Fitting a nanobody to a bacterial restriction endonuclease domain-containing protein

This site posed a problem of mixed chemistry. Its strands and a neighbouring helix exposed aromatic and aliphatic side chains, interspersed with lysines, glutamates and backbone groups able to form hydrogen bonds. A binder had to cover the greasy patches without stranding the polar groups beside them.

The target was a bacterial restriction endonuclease domain-containing protein, possibly just one domain of it: MIEMVKVKIPVRLRGISFENVWAEQLTDGIARIKNIPCYSSKYKYMDVVSFDPETLIIQYMVVEGGYTRPRYIQSTRDPQLELEYWFDKGYLIEFYSRNMYGVCRKRNREEWKRDKEINWRTDLPANCINIYEEASNNGNP

The starting binder was a nanobody: EVQLVESGGGLVQTGDSLRLSCAASGSIYLFSDIAWFRQAPGKQRELVARVTVGGEAEYADFAKVRFTISRDTAKQTVYLQMSSLRPEDTAVYYCAVLQASYDYWGQGTQVTVSS

Predicted starting complex, target first:
Amino acid sequence: MIEMVKVKIPVRLRGISFENVWAEQLTDGIARIKNIPCYSSKYKYMDVVSFDPETLIIQYMVVEGGYTRPRYIQSTRDPQLELEYWFDKGYLIEFYSRNMYGVCRKRNREEWKRDKEINWRTDLPANCINIYEEASNNGNP
Amino acid sequence: EVQLVESGGGLVQTGDSLRLSCAASGSIYLFSDIAWFRQAPGKQRELVARVTVGGEAEYADFAKVRFTISRDTAKQTVYLQMSSLRPEDTAVYYCAVLQASYDYWGQGTQVTVSS
């Protein structure tokens, strides 16, 4: 059964302690992020994360989803034109307001290699590898 | 803002088909995943299906074979085609925009499946 849950990403902004994202719960306390986060760059669209079922706060990264860090854009253009432009370029788009949105896409092979080597610093628990295979295949066990 | 209006519910017999519609207002609808949830009396609200902005669909296990979600961007409408209905499908069906910052839910439409 697919179960959707809103989980909380801790953020360091004045007056804001968390931002919410929808996530697909894969198993107890483990979910795949299904929004492009607005304030955090640590957790990204399609990342698999651990969260506390009582507080719904994300605890750590389990598996990277393989999407780029979002680019945030402020625009007054017709939102339909923005959607068509970015979809034509192979991006996903999420609007946070009528004139602010984020875009991201799946990393290509060279970006994936570079990004894996440079800066992903979250320690993974030893038991997360099985979840990575399931999450990466997205319904192709 | 976004307003969601469900329609198409009703009383039907076991084995019947029904198509639910979720009409959305506001441009943000075009840019968010839309989902159908259901809630039977005394039970928790559960996901039925969701459709991405790009038209890809995902289903709960009970729905994979019998239900189809689709979206018509031109009409700003998402549909849930339900086939082979069973009494356990009796519930209020809600559509929702899966937007991070706000909870956008419709008012719900009742589906009742009799023996």
């Amino acid at each position: 059964m697919i179960e959707m849950v809103k989980v909380k990403i801790p953020v360091r902004l004045r007056g804001i302690s968390f931002e919410n994202v929808w996530a697909e719960q894969l198993t107890d306390g483990i979910a795949r992020i299904k929004n492009i986060p607005c304030y955090s760059s640590k957790y990204k669209y399609m990342d698999v994360v651990s969260f506390d079922p009582e507080t719904l706060i994300i605890q750590y990264m389990v598996v990277e989803g393989g999407y780029t860090r979002p680019r945030y854009i402020q625009s007054t253009r017709d939102p339909q034109l923005e959607l068509e432009y970015w979809f034509d370029k192979g991006y996903l788009i999420e609007f946070y307001s009528r004139n602010m949105y984020g875009v991201c896409r799946k990393r290509n092979r060279e970006e994936w290699k570079r990004d894996k080597e440079i800066n992903w610093r979250t320690d993974l628990p030893a038991n997360c590898i099985n979840i990575y295979e399931e999450a990466s295949n997205n319904g192709n066990p | 803002e976004v307003q969601l209006v469900e329609s198409g519910g009703g009383l039907v017999q076991t084995g019947d088909s029904l198509r639910l519609s979720c009409a959305a207002s506001g441009s943000i609808y075009l840019f968010s995943d839309i989902a159908w949830f259901r809630q039977a009396p005394g039970k928790q609200r559960e996901l039925v299906a969701r459709v991405t902005v790009g038209g890809e669909a995902e289903y709960a296990d009970f729905a994979k074979v019998r239900f189809t979600i689709s979206r018509d961007t031109a009409k700003q409408t998402v549909y849930l085609q339900m086939s082979s209905l069973r009494p356990e499908d009796t519930a209020v069906y809600y559509c929702a925009v899966l937007q991070a910052s706000y909870d956008y839910w419709g008012q719900g439409t009742q589906v009742t499946v009799s023996s």

Residues are numbered sequentially along each chain, without an antibody numbering scheme. All structures and all changes in binding were predictions, and none was measured. Each mutant was built on, and compared with, the best design so far, called the template.

The first mutant combined E58R in the binder's CDR2 with D103E in CDR3. E58 had formed a salt bridge with target K34 while lying near target E24, and D103 had bridged to target K6. The mutant ranked worse and could not be placed reliably on the target. Arginine facing a lysine, or an acid lengthened by one carbon, could each have disturbed a salt bridge.

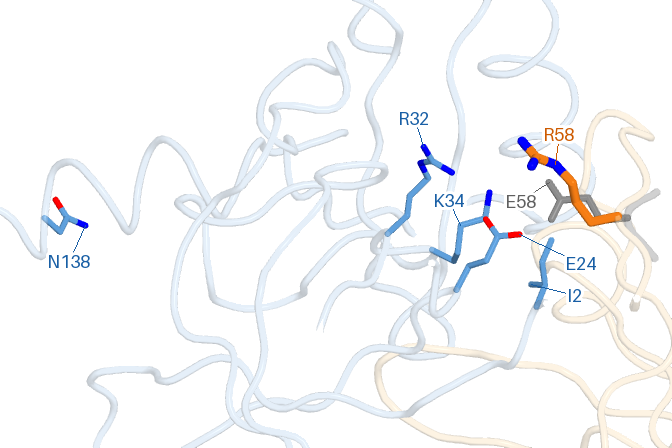
E58R near target E24, R32 and K34, with the old side chain gray, the new one orange and target residues blue. Throughout, dashed lines are the polar contacts of just the one model drawn; the text counts only contacts that most of the models share.

Next came A100S in CDR3, where alanine had rested against target N35 and made a backbone hydrogen bond to target K6. The ranking was essentially unchanged, and the template stayed. Serine touched target V21 and N35 and hydrogen-bonded to target E94, but the bond to K6 was gone, suggesting an even trade.

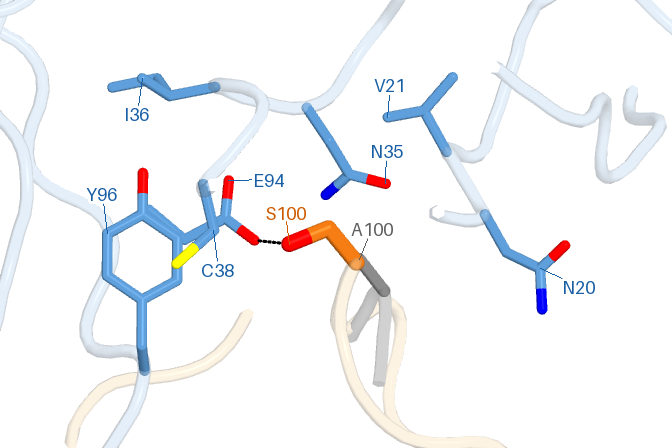
A100S among target V21, N35 and E94.

L30F in CDR1 was paired with D103F. L30 had only grazed target L83, whereas D103 held the salt bridge to target K6. This pair ranked worse, with no trustworthy binding geometry. Phenylalanine cannot balance a lysine's charge, which was a plausible cause, though the added bulk at position 30 may also have mattered.

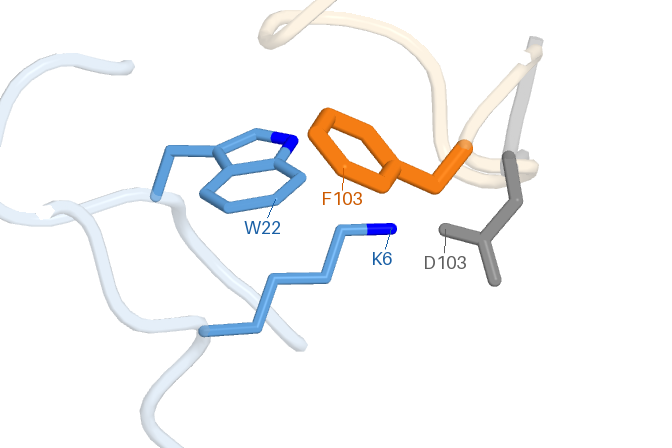
D103F beside target K6 and W22, with the mutant laid onto the template's pose.

Y59Q and Y102L replaced peripheral binder tyrosines, the former brushing target I2 from CDR2 and the latter target K6 from CDR3. The result ranked worse, and its placement was uncertain. Such faint contacts did not explain the loss.

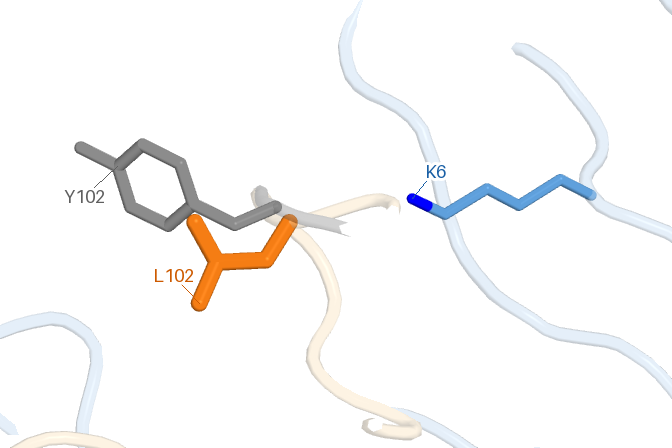
Y102L beside target K6.

L30R and S32Q both lay in CDR1, where L30 skimmed target L83 and S32 had no lasting contact. The mutant ranked better and became the template. R30 formed a salt bridge with E84 on the target helix, and Q32 hydrogen-bonded to the backbone of target I93. The binder also shifted: its F31 left target P79 and F95 for E84, F87 and I93, and its A100 lost the backbone bond to target K6. The longer polar side chains probably reached partners the originals could not, although their shares of the gain were not separable.

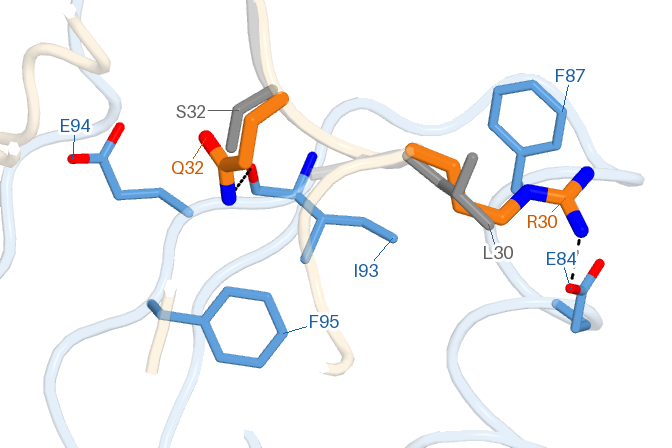
L30R and S32Q near target E84, F87 and I93, with the old binder laid onto the new pose.

I28E was tested with Y59H. In CDR1, I28 had lain against target F95, while Y59 made only glancing contact with target I2. The combination ranked worse and yielded no dependable pose. A carboxylate is costly to strip of water against an aromatic ring, so E28 was a reasonable suspect, but H59 could not be excluded.

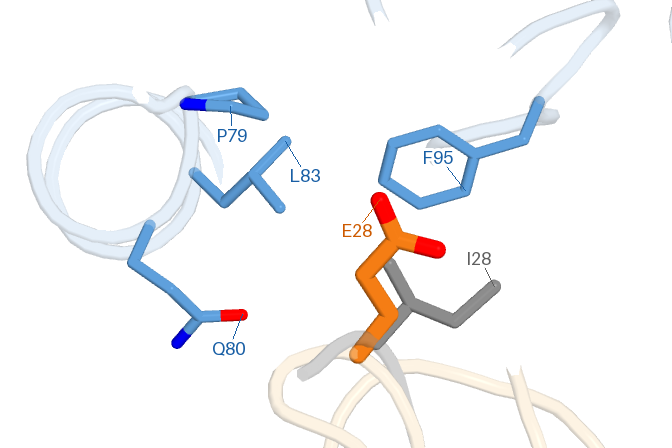
I28E near target L83 and F95, with the mutant laid onto the template's pose.

Another mutant joined I28N to L98T. Besides the contact of I28 with target F95, this affected CDR3, where L98 leaned on target W22 and made a backbone hydrogen bond to target N35. It ranked worse, leaving the binding mode unresolved. Both mutations removed hydrocarbon next to an aromatic ring, and together they may have removed too much.

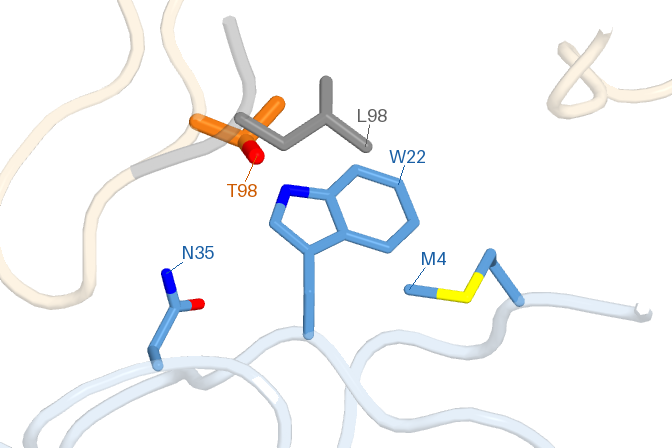
L98T near target M4, W22 and N35.

Y102N and D103I altered adjacent CDR3 residues. In this template Y102 lightly touched target Y96, while D103 bridged to target K6 and both contacted and hydrogen-bonded to target W22. The mutant ranked far worse, and no reliable complex emerged. Isoleucine's side chain could supply neither polar interaction, making it the likelier culprit.

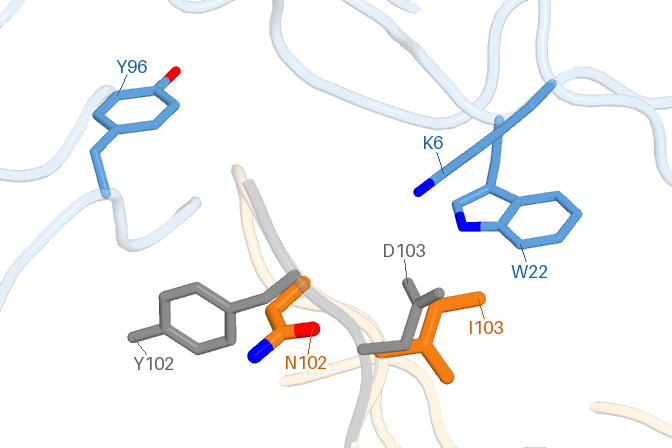
D103I and Y102N near target K6, W22 and Y96, with the mutant laid onto the template's pose.

In CDR2, R50L accompanied V53M. R50 had sat near the similarly positive target K34, and V53 against target F87. The pair ranked worse and had no well-defined pose. Any relief from repulsion was apparently outweighed, perhaps because methionine fitted poorly or because arginine had some other role.

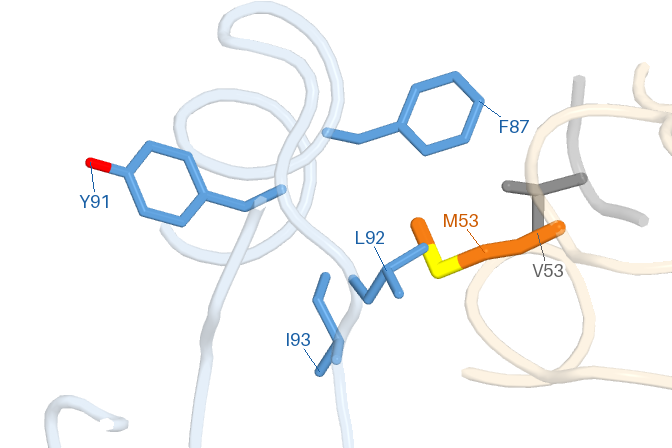
V53M near target F87, Y91, L92 and I93.

G54R added a side chain to CDR2 where glycine had made no persistent contact. This mutant ranked better and took over as the template. R54 lay against target F87 and G90 and hydrogen-bonded to the F87 backbone. Because the mutation came alone, the gain was its own, probably reflecting arginine's ability to cover a surface with its long stem while donating a hydrogen bond to a carbonyl.

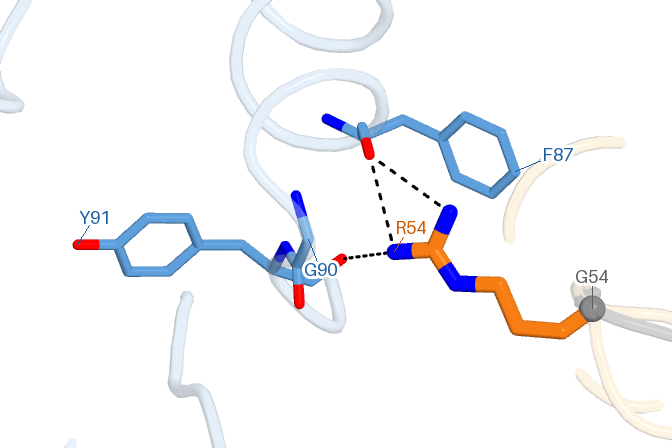
G54R beside target F87, G90 and Y91.

R54Y was then combined with L98I, changing the arginine at target F87 and G90 and the leucine at target W22 and N35. The mutant ranked far worse. Yet Y54 touched target F87, G90 and L92 and hydrogen-bonded to the backbone of target Y91 instead of F87, while I98 retained leucine's contacts. These contacts offered no clear reason for so large a drop.

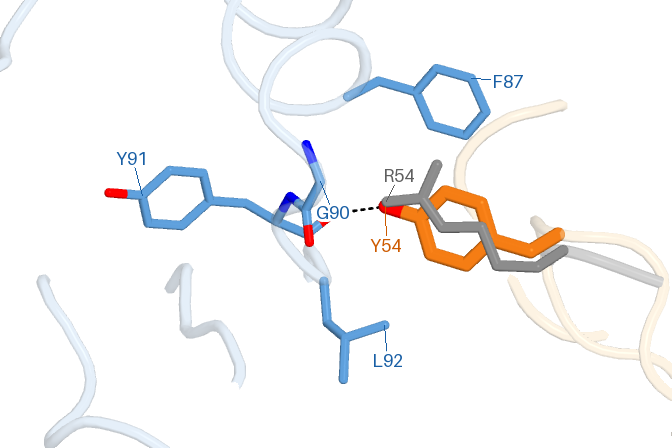
R54Y among target F87, G90, Y91 and L92.

R50D, on its own, reversed the binder charge near target K34. It ranked far worse, and the binder's position became uncertain. Simple charge pairing would have suggested a gain. Aspartate may have been repelled by target E24 or binder E58, or arginine may have supported the binder's own structure, which would also fit the earlier result with leucine.

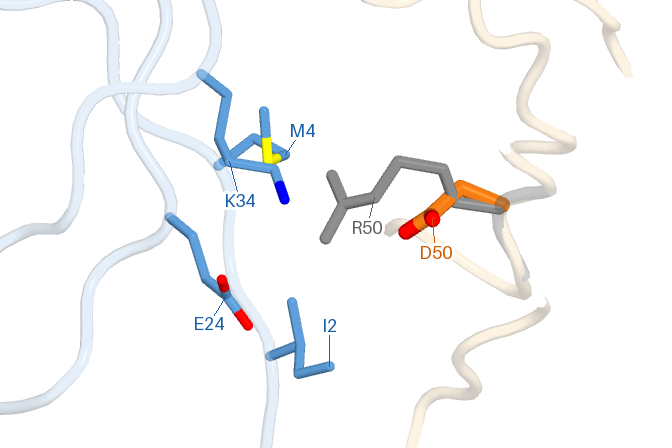
R50D near target E24 and K34, with the mutant laid onto the template's pose.

I28T and Q99R approached target F95 from different loops: I28 touched it from CDR1, and Q99 hydrogen-bonded to its backbone from CDR3. The double mutant ranked better and was carried forward. Both T28 and R99 lay against F95, though the hydrogen bond disappeared. Threonine keeps isoleucine's branched shape, unlike glutamate or asparagine, and arginine may have added useful surface, but neither was tested alone.

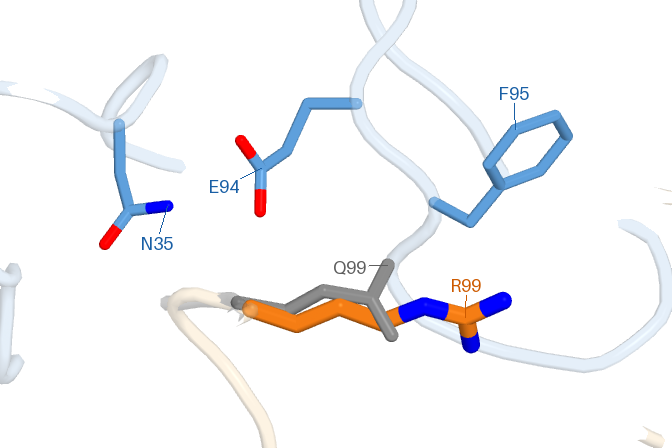
Q99R near target N35, E94 and F95.

S101G and Y102P followed in CDR3, where S101 had brushed target F95 and Y96, and Y102 had brushed Y96. This mutant ranked better and became the new template. P102 had no stable target contact, but G101 made a backbone hydrogen bond to target K6. Binder R99 traded its surface contact with target F95 for hydrogen bonds to K6 and the F95 backbone, and binder E58 gained contact with target I2. Glycine's freedom and proline's rigidity may together have shaped the loop to present its backbone more favorably.

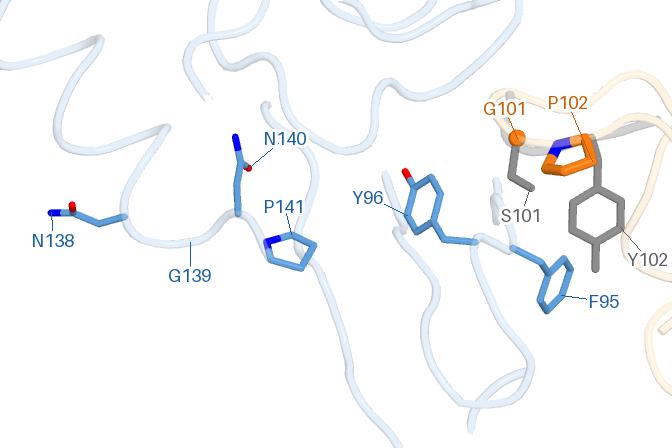
S101G and Y102P near target F95 and Y96.

T28V was paired with D103F. T28 had touched target F95, and D103 still engaged target K6 and W22. The pair ranked far worse, without a credible pose. Valine resembles threonine in shape, and the hydrophobic isoleucine had been accommodated there, so losing aspartate seemed the more probable cause.

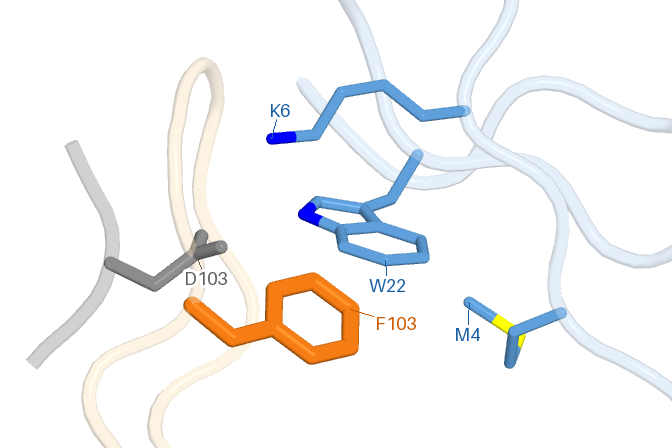
D103F near target M4, K6 and W22.

R54I and D103Q changed the arginine that touched and hydrogen-bonded to target F87, together with the aspartate at target K6 and W22. Here the mutant ranked far worse, and its placement was unreliable. Isoleucine lacks a side-chain hydrogen-bond donor and glutamine lacks a charge, so either loss could have contributed.

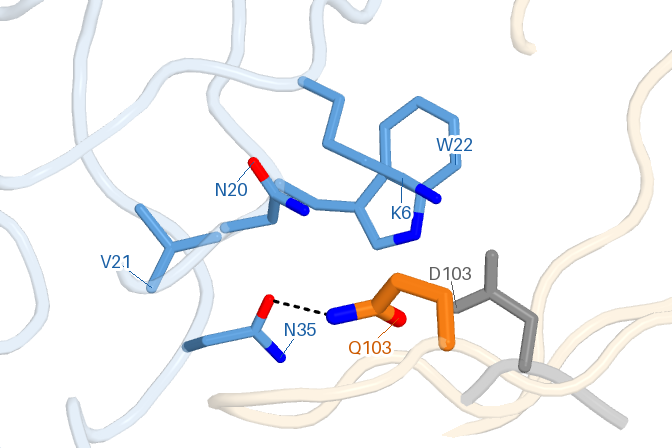
D103Q near target K6, W22 and N35.

E58R and Y59R placed neighbouring arginines in CDR2. E58 had bridged to target K34 and touched target I2, while Y59 grazed target M1 and I2. The mutant ranked far worse. R58 lost the bridge and only skimmed I2, and R59 found no steady partner. In CDR1, R30 exchanged its bridge to target E84 for a hydrogen bond to target Q80, and F31 moved from target E84 and F87 toward P79 and Q80. Added positive charge near K34 may have displaced the binder, with effects across the interface.

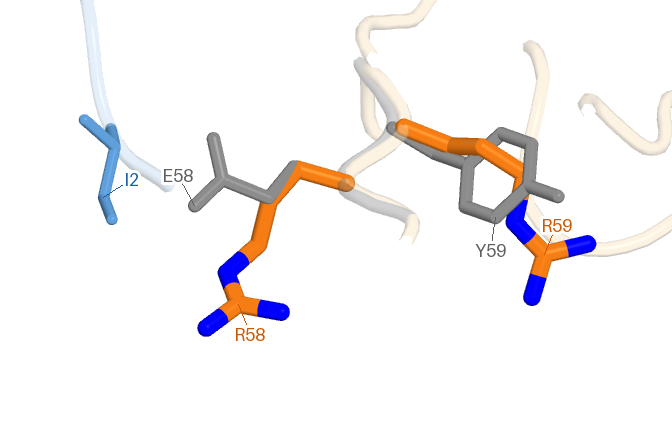
E58R and Y59R near target I2, with the old binder laid onto the new pose.

The best design overall carried I28T, L30R, S32Q, G54R, Q99R, S101G and Y102P. It ranked far better than the start in predicted binding, and its interface was modelled with confidence.

Its sequence was: EVQLVESGGGLVQTGDSLRLSCAASGSTYRFQDIAWFRQAPGKQRELVARVTVRGEAEYADFAKVRFTISRDTAKQTVYLQMSSLRPEDTAVYYCAVLRAGPDYWGQGTQVTVSS

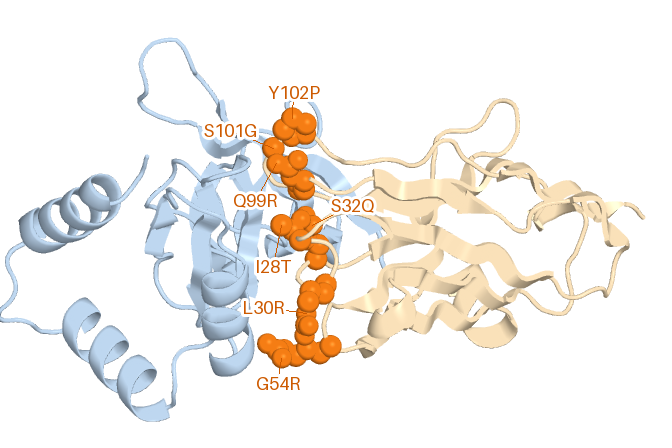
The final complex, with the target pale blue, the binder pale orange and side chains that differ from the start as orange spheres.

Along the target helix, the predictions favored an aromatic residue flanked by long, positive side chains. Binder F31, never varied, covered target L83, E84, F87, I93 and F95. Binder R30 paired with target E84, while V53 and R54 met target F87, with R54 also bonding to its backbone. Binder T28 and Q32 lay against target F95.

Around the strands, the predictions favored leucine at binder position 98 against target W22, and a short acid at 103 for target K6 and W22. Between them, binder R99, A100 and G101, followed by P102, offered backbone hydrogen bonds to target K6 and E94. Near target K34, the favored arrangement kept both binder E58 and R50, despite the latter's apparent repulsion.

The predictions argued against replacing D103, reversing the charge at binder position 50 or 58, or giving up R54 or L98. Every mutant that did so ranked worse, but only R50D was tested alone, so the other cautions remained inferences from paired mutations.